Q: Which surface of the target does this binder cover? The target is a DUF2274 domain-containing protein from Pseudomonadota, and the binder is a 78-residue miniprotein.

Target sequence: MSTTKKLRLGPLPKTESVKLTFACPASLKADLDRYAALHAQAYGETVDAVTLIPHMLEAFMVRDRGFKKETAAKQP

Starting binder: NFVNMTVEFKISEKLDFDEEEKRRQVKEGSPDYLRIYRQLVRILIEEFKKAIRARPSKAKKKMLAFKQALLKALEEAS

In silico complex, binder last:
């Protein structure tokens, strides 16, 4: 029963998949490519800018969830 | 000059991640990260507005919540 951790996901969440196509300023695209290269150097894996964008956004969104309310309640 | 980009977002009903683990994966002290983040969010907010308008009401609710979270994150990053 010491099976793979692949089965630890449990039931799949109800997820909406959205594809967005947008015109990205060339300078912003270059910045994203540079950040992706730094990320690859840090973790030893290659990702492109398109893959990195959702992860960057999720990192901040998770931190924003309900934390403001909890922090405000503890302020003097 | 512009480059067309297509990005796929998987919007779930809940974002129950280990925040410590997420923080370790997105370890930045670089001012460039915040600048890039702000520019991305401003562009993507407009694209989300278009996508929300094109979708059925039930799908709109999840996308609206996602958009609101991005707006809040942008405000705090300013």
């Amino acid at each position: 029963m010491s099976t793979t951790k692949k089965l630890r996901l449990g039931p799949l969440p109800k997820t909406e998949s959205v594809k967005l196509t947008f015109a990205c300023p060339a300078s912003l695209k270059a910045d994203l490519d540079r950040y992706a290269a730094l990320h690859a150097q840090a973790y030893g894996e290659t990702v492109d800018a398109v893959t990195l964008i959702p992860h960057m956004l999720e990192a901040f969104m998770v931190r924003d969830r309900g934390f403001k309310k909890e922090t405000a309640a503890k302020q003097p | 000059n512009f480059v067309n980009m297509t990005v796929e977002f998987k919007i779930s009903e809940k974002l129950d991640f280990d925040e410590e683990e997420k923080r370790r994966q997105v370890k930045e002290g670089s001012p460039d990260y915040l600048r890039i983040y702000r520019q991305l969010v401003r562009i993507l907010i407009e694209e989300f507005k278009k996508a929300i308008r094109a979708r059925p009401s039930k799908a709109k609710k999840k996308m609206l919540a996602f958009k609101q979270a991005l707006l809040k994150a942008l405000e705090e990053a300013s």

A: The binder's strand pairs with a target strand running from Glu16 to Pro25, while its helices lie against the target's helices, along a largely hydrophobic surface from Leu28 to Phe60. Every structure and outcome here is a computed prediction, with no laboratory measurement behind it. Each mutant is compared with the incumbent, the best design so far.

Q: Does binding survive changing the binder's Phe9 to Thr?

A: No, it is predicted to weaken greatly, so Phe9 stays. This strand residue pairs its backbone with target Val18 and sets its ring against target Leu20, Pro54 and Leu57. The mutant has no reliable modelled pose, but small, polar threonine probably cannot fill that hydrophobic space.

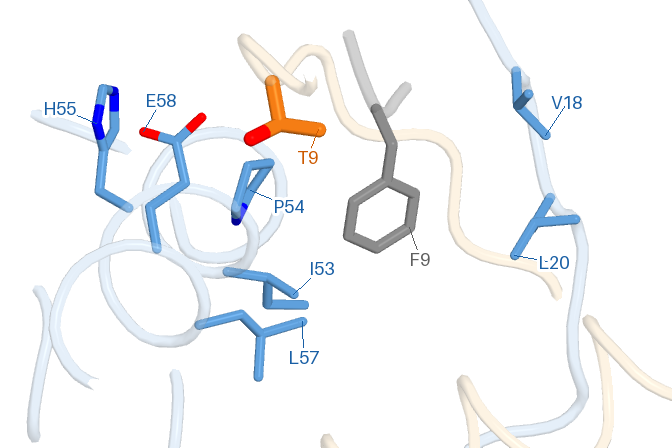
Phe9 to Thr, overlaid on the earlier pose near target Leu20, Pro54 and Leu57, with the old side chain gray, the new one orange and target residues blue. Only one of the repeated predictions is pictured each time, with dashes for its possible hydrogen bonds; the description keeps to bonds found in a majority of the models.

Q: Should the Leu34 to Lys mutant bind worse than the incumbent?

A: No, predicted binding is about the same, and the change is not kept. Leu34, in the binder's second helix, rests on target Phe60, whereas lysine only grazes it. That contact seems to contribute little.

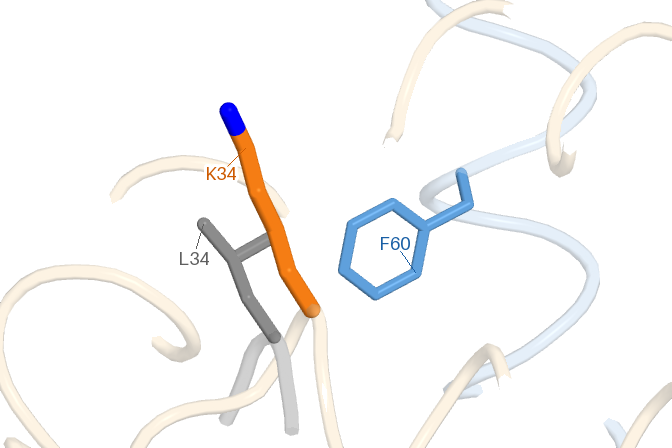
Leu34 to Lys beside target Phe60.

Q: What happens to binding when Glu8 changes to Asp?

A: It is expected to stay put, and Glu8 remains. Either acid at this strand position hydrogen-bonds to target Ser17 and touches target Lys19, so the shorter one apparently reaches far enough.

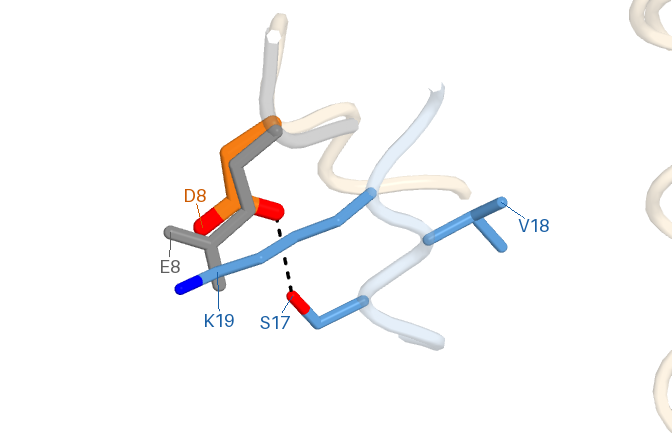
Glu8 to Asp with target Ser17, Val18 and Lys19.

Q: What's the likely effect of Tyr33 to Glu?

A: A predicted gain in binding, making this mutant the incumbent. Tyr33, in the second helix, lies against target Tyr35, Met56 and Phe60 and hydrogen-bonds to the Met56 backbone. Glutamate only brushes Tyr35, and the pose shifts: binder Ile11 meets target Glu16, binder Ser12 bonds to the backbone of target Lys14, and binder Phe17 and Glu19 leave target Val62. Removing the bulky ring may let the whole binder settle better.

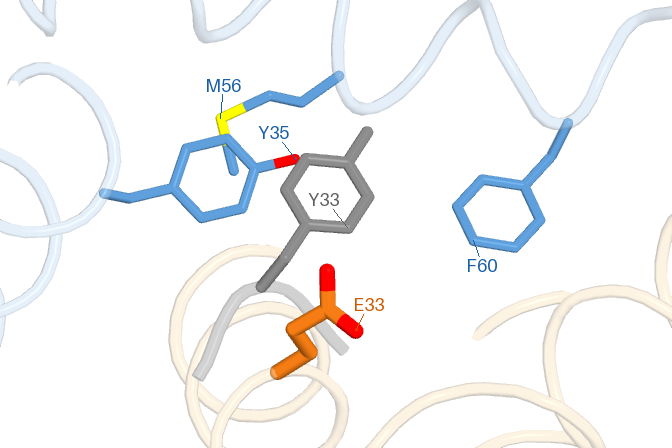
Tyr33 to Glu near target Tyr35, Met56 and Phe60.

Q: Would you estimate that Lys60 to Asn improves, impairs or maintains binding?

A: It impairs predicted binding severely, so Lys60 stays. From the binder's third helix, lysine forms a salt bridge with target Glu16 and lies along target Val18. Asparagine loses the bridge and hardly reaches Val18. Both the positive charge and the long side chain probably matter.

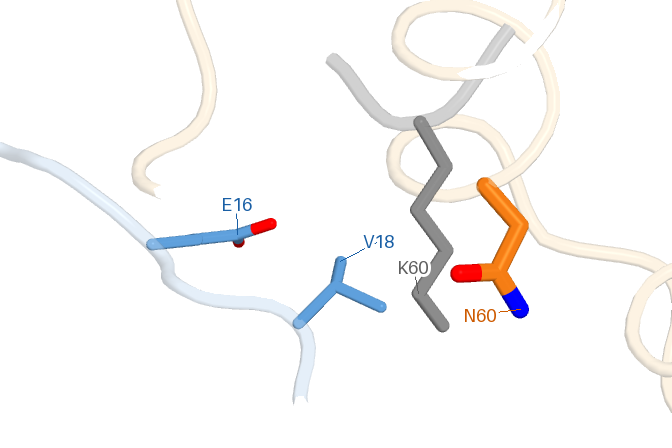
Lys60 to Asn beside target Glu16 and Val18.

Q: Does binding come through Val7 to Asn intact?

A: No, it weakens in the prediction, and Val7 is retained. This strand valine nestles against target Phe22, Ile53 and Pro54. Asparagine keeps the backbone pairing with target Leu20 and adds a hydrogen bond to the backbone of target Val50, but packs only against Ile53. The new bond apparently cannot repay the cost of putting an amide among hydrophobic groups.

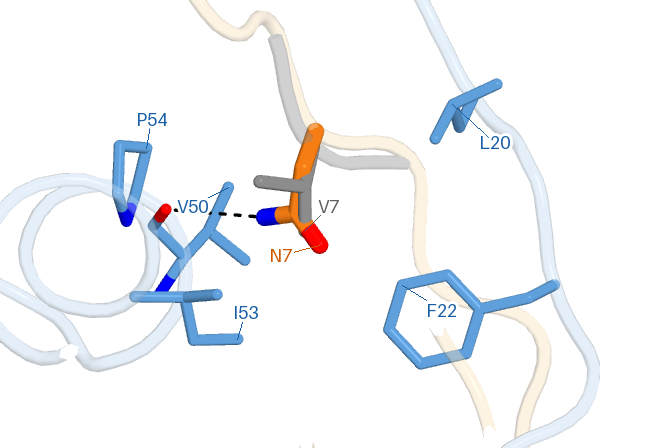
Val7 to Asn among target Phe22, Val50, Ile53 and Pro54.

Q: Should Val3 to Leu leave binding worse than the incumbent's?

A: No, it is computed to be about equal, so Val3 stays. Backbone pairing with target Cys24 persists, while the side chain trades target Ala26 for Lys29. This end of the strand seems to accept either aliphatic residue.

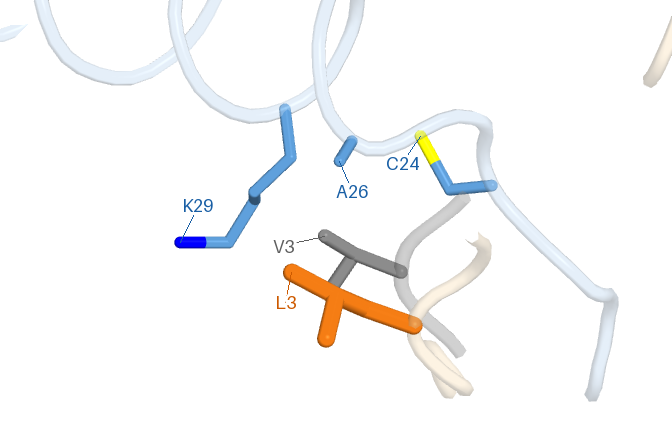
Val3 to Leu with target Cys24, Ala26 and Lys29.

Q: What happens to binding in the Gln39 to Trp mutant?

A: It is predicted to hold level, and the incumbent stands. Gln39, in the second helix, touches target Leu28. Tryptophan also reaches target Pro25 and Ser27, but the pose shifts and binder Ile11 loses its packing against target Glu16 and Val18. The gains and losses may cancel.

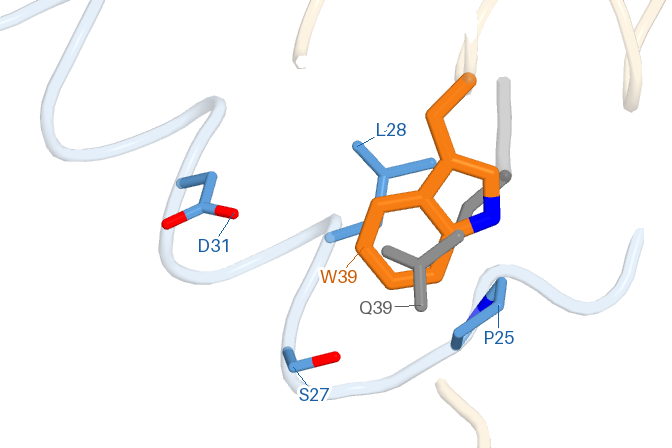
Gln39 to Trp near target Pro25, Ser27 and Leu28.

Q: What effect is likely from Glu47 to Ala?

A: No real change in predicted binding, so Glu47 remains. This second-helix glutamate lies against target Leu20 and Phe22, while alanine keeps only Phe22, in a shifted pose. Neither the charge nor the length appears essential.

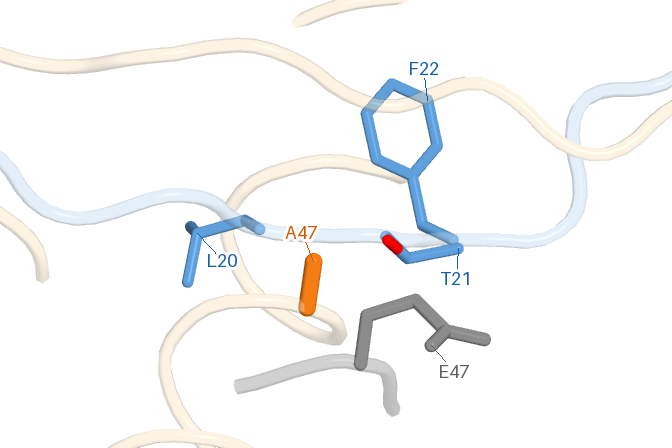
Glu47 to Ala beside target Leu20, Thr21 and Phe22.

Q: Does Ile36 to Tyr improve, impair or maintain binding, by your estimate?

A: It is predicted to impair binding greatly, and Ile36 stays. From the second helix, isoleucine fits against target Asp31 and Leu32. Tyrosine exchanges Leu32 for target Leu28, and packing is lost farther away, including that of binder Phe9 with target Leu57. The ring is probably too large for the site and disturbs the wider fit.

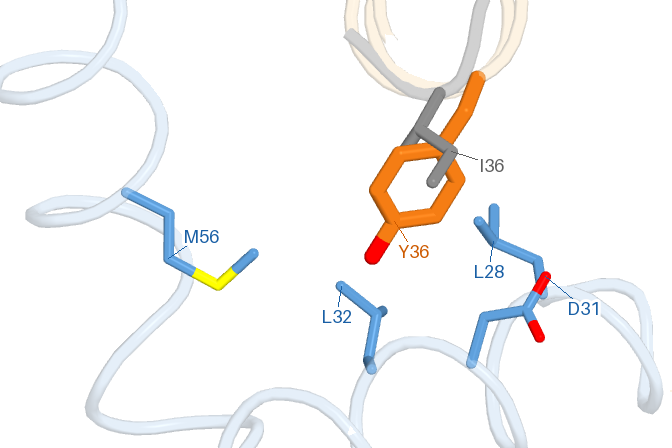
Ile36 to Tyr, with the old binder overlaid on the new pose, near target Leu28, Asp31 and Leu32.

Q: Does binding survive Lys67 to Leu intact?

A: Yes, and it is predicted to improve, so Leu67 joins Glu33 in the incumbent. Lysine in the third helix scarcely touches target Leu57, whereas leucine packs against it. A nonpolar partner plausibly suits that leucine better than a charged one. Other contacts rearrange too: binder Glu33 gains a hydrogen bond to target Tyr35, and binder Tyr37 gives up Leu57.

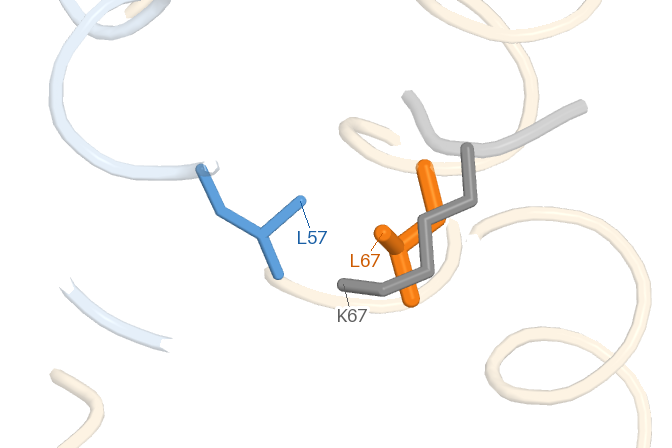
Lys67 to Leu beside target Leu57.

Q: Should the Val41 to Ser mutant bind less well than the incumbent?

A: No, modelled binding is much the same, and Val41 is kept. This second-helix valine only skims target Leu57, and serine makes no consistent target contact, so there seems little to lose.

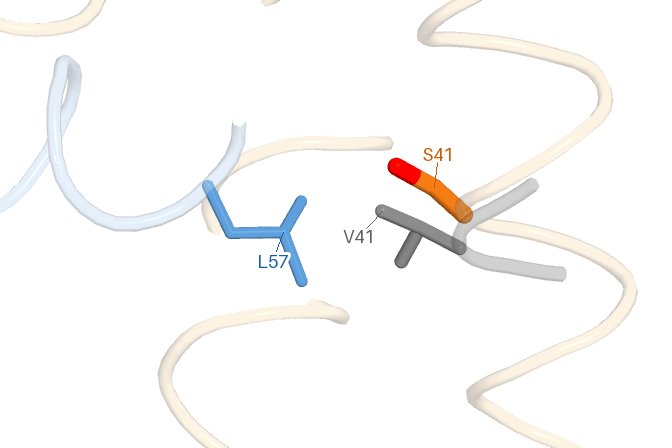
Val41 to Ser near target Leu57.

Q: What becomes of binding with Gln25 to Glu?

A: It is expected to stay where it is, so Gln25 remains. In the first helix, glutamine rests on target Phe60 and hydrogen-bonds to the backbone of target Ala59. Glutamate keeps the packing but cannot donate that bond, which appears dispensable.

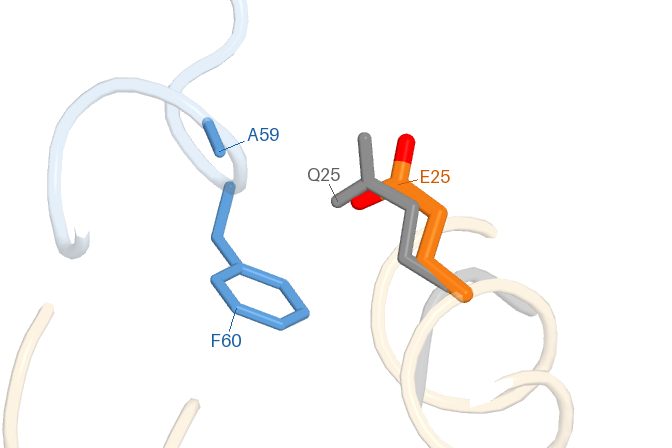
Gln25 to Glu with target Ala59 and Phe60.

Q: What's the likely effect of Gly29 to Leu?

A: A gain in predicted binding, and Leu29 is carried into the incumbent. Glycine, in the loop between the first two helices, has no lasting contact with the target. Leucine reaches target Phe60, and covering more of that ring probably explains the gain, even though binder Gln25 loses its bond to target Ala59.

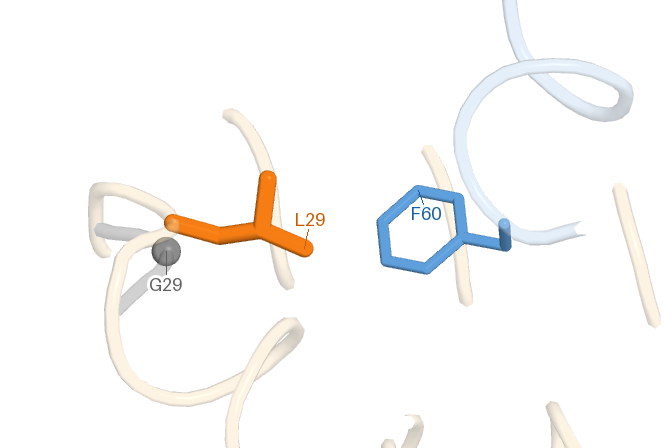
Gly29 to Leu beside target Phe60.

Q: Would you expect Asp16 to Ser to improve, impair or maintain binding?

A: It maintains computed binding, and Asp16 stays. This binder loop position forms a backbone-to-backbone hydrogen bond with target Val62 in both designs, which may be why the side chain matters little.

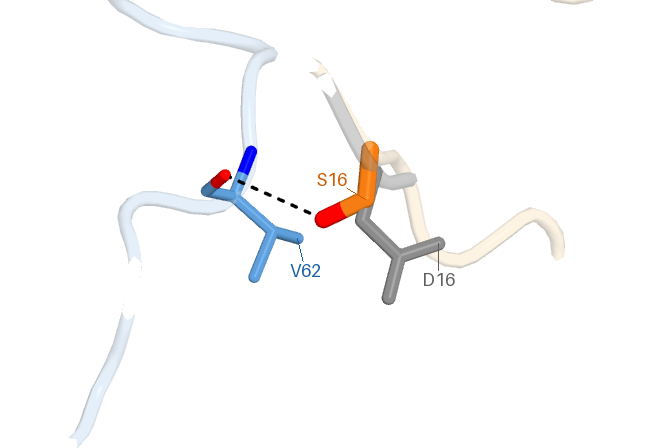
Asp16 to Ser next to target Val62.

Q: Is binding still intact after Glu33 to Trp?

A: No, it is predicted to weaken, so Glu33 stays. Glutamate touches target Tyr35 and hydrogen-bonds to it. Tryptophan lies against Tyr35 and target Met56 but lacks that bond, and binder Ile36 loses target Leu32. Tyrosine also ranks below glutamate here, suggesting that large aromatic rings hinder the fit despite touching more of the target.

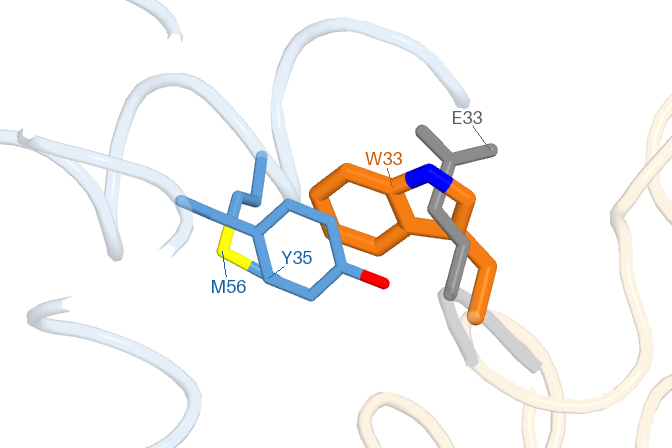
Glu33 to Trp with target Tyr35 and Met56.

Q: Should Ile11 to Val bind worse than the incumbent?

A: No, the prediction is about even, and Ile11 remains. Both residues pair their backbone with target Glu16 and touch target Val18, and valine also leans on Glu16. Either beta-branched side chain seems to suit this strand position.

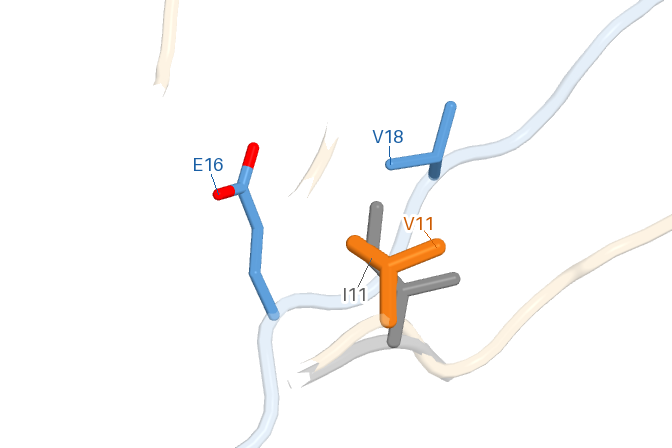
Ile11 to Val beside target Glu16 and Val18.

Q: What happens to binding in the Tyr37 to Leu mutant?

A: It is predicted to go down, so Tyr37 is retained. This second-helix tyrosine sits against target Met56 and Phe60 and hydrogen-bonds to the Met56 backbone. Leucine touches both but has no hydroxyl for the bond, and binder Leu67 also loses target Leu57. Either loss could contribute.

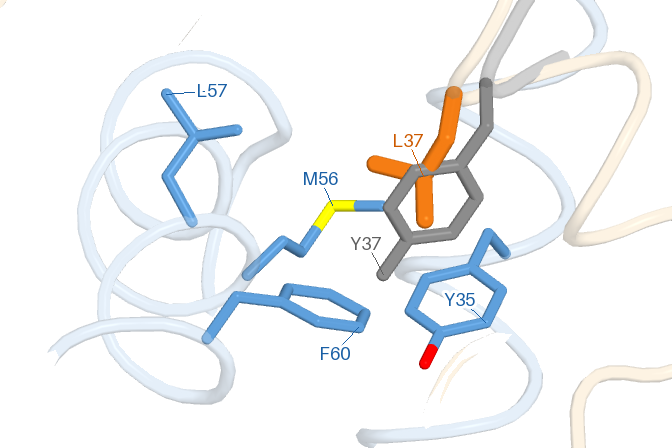
Tyr37 to Leu among target Tyr35, Met56, Leu57 and Phe60.

Q: What is Leu29 to Glu likely to do?

A: A loss in binding is predicted, and Leu29 stays. Glutamate still reaches target Phe60, but a charged group is probably a poorer cover for the ring. Hydrogen bonds also disappear between binder Glu33 and target Tyr35, and between binder Tyr37 and target Met56.

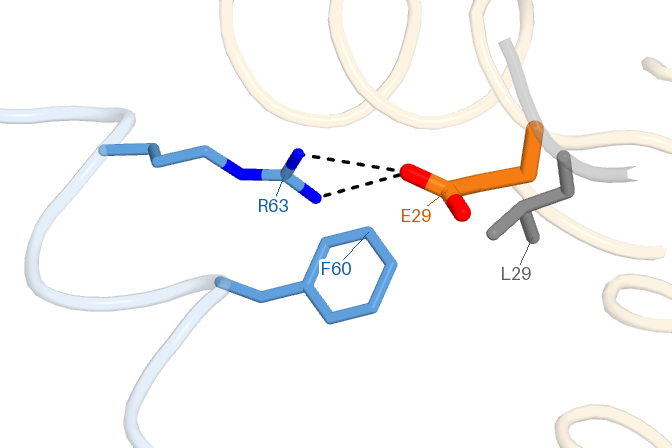
Leu29 to Glu near target Phe60 and Arg63.

Q: Which design ranks best overall?

A: The one combining Tyr33 to Glu, Lys67 to Leu and Gly29 to Leu. Its predicted binding is far better than the starting binder's, and its interface is modelled with confidence.

Its sequence: NFVNMTVEFKISEKLDFDEEEKRRQVKELSPDELRIYRQLVRILIEEFKKAIRARPSKAKKKMLAFLQALLKALEEAS

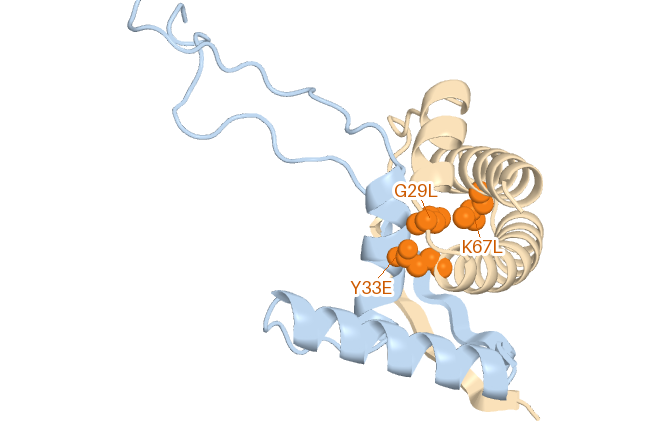
The final complex, with the target pale blue, the binder pale orange and side chains that differ from the start as orange spheres.

Q: What does this target want from a binder?

A: The predictions favor a strand paired with the target's own, with hydrophobic Val7 and Phe9 reaching toward target Ile53, Pro54 and Leu57. They favor a long, positive side chain at binder position 60 opposite target Glu16, and leucines at binder positions 29 and 67 against target Phe60 and Leu57. In the binder's second helix they prefer compact Ile36, hydrogen-bonding Tyr37, and glutamate over a large aromatic at position 33.

They disfavor polar replacements at binder positions 7 and 9, an acid at 29, a short neutral residue at 60, leucine at 37 and bulky rings at 33 or 36. Binder positions 3, 8, 11, 16, 25, 34, 39, 41 and 47 each tolerate the one alternative tried. An added contact is best judged by how the rest of the interface fits around it.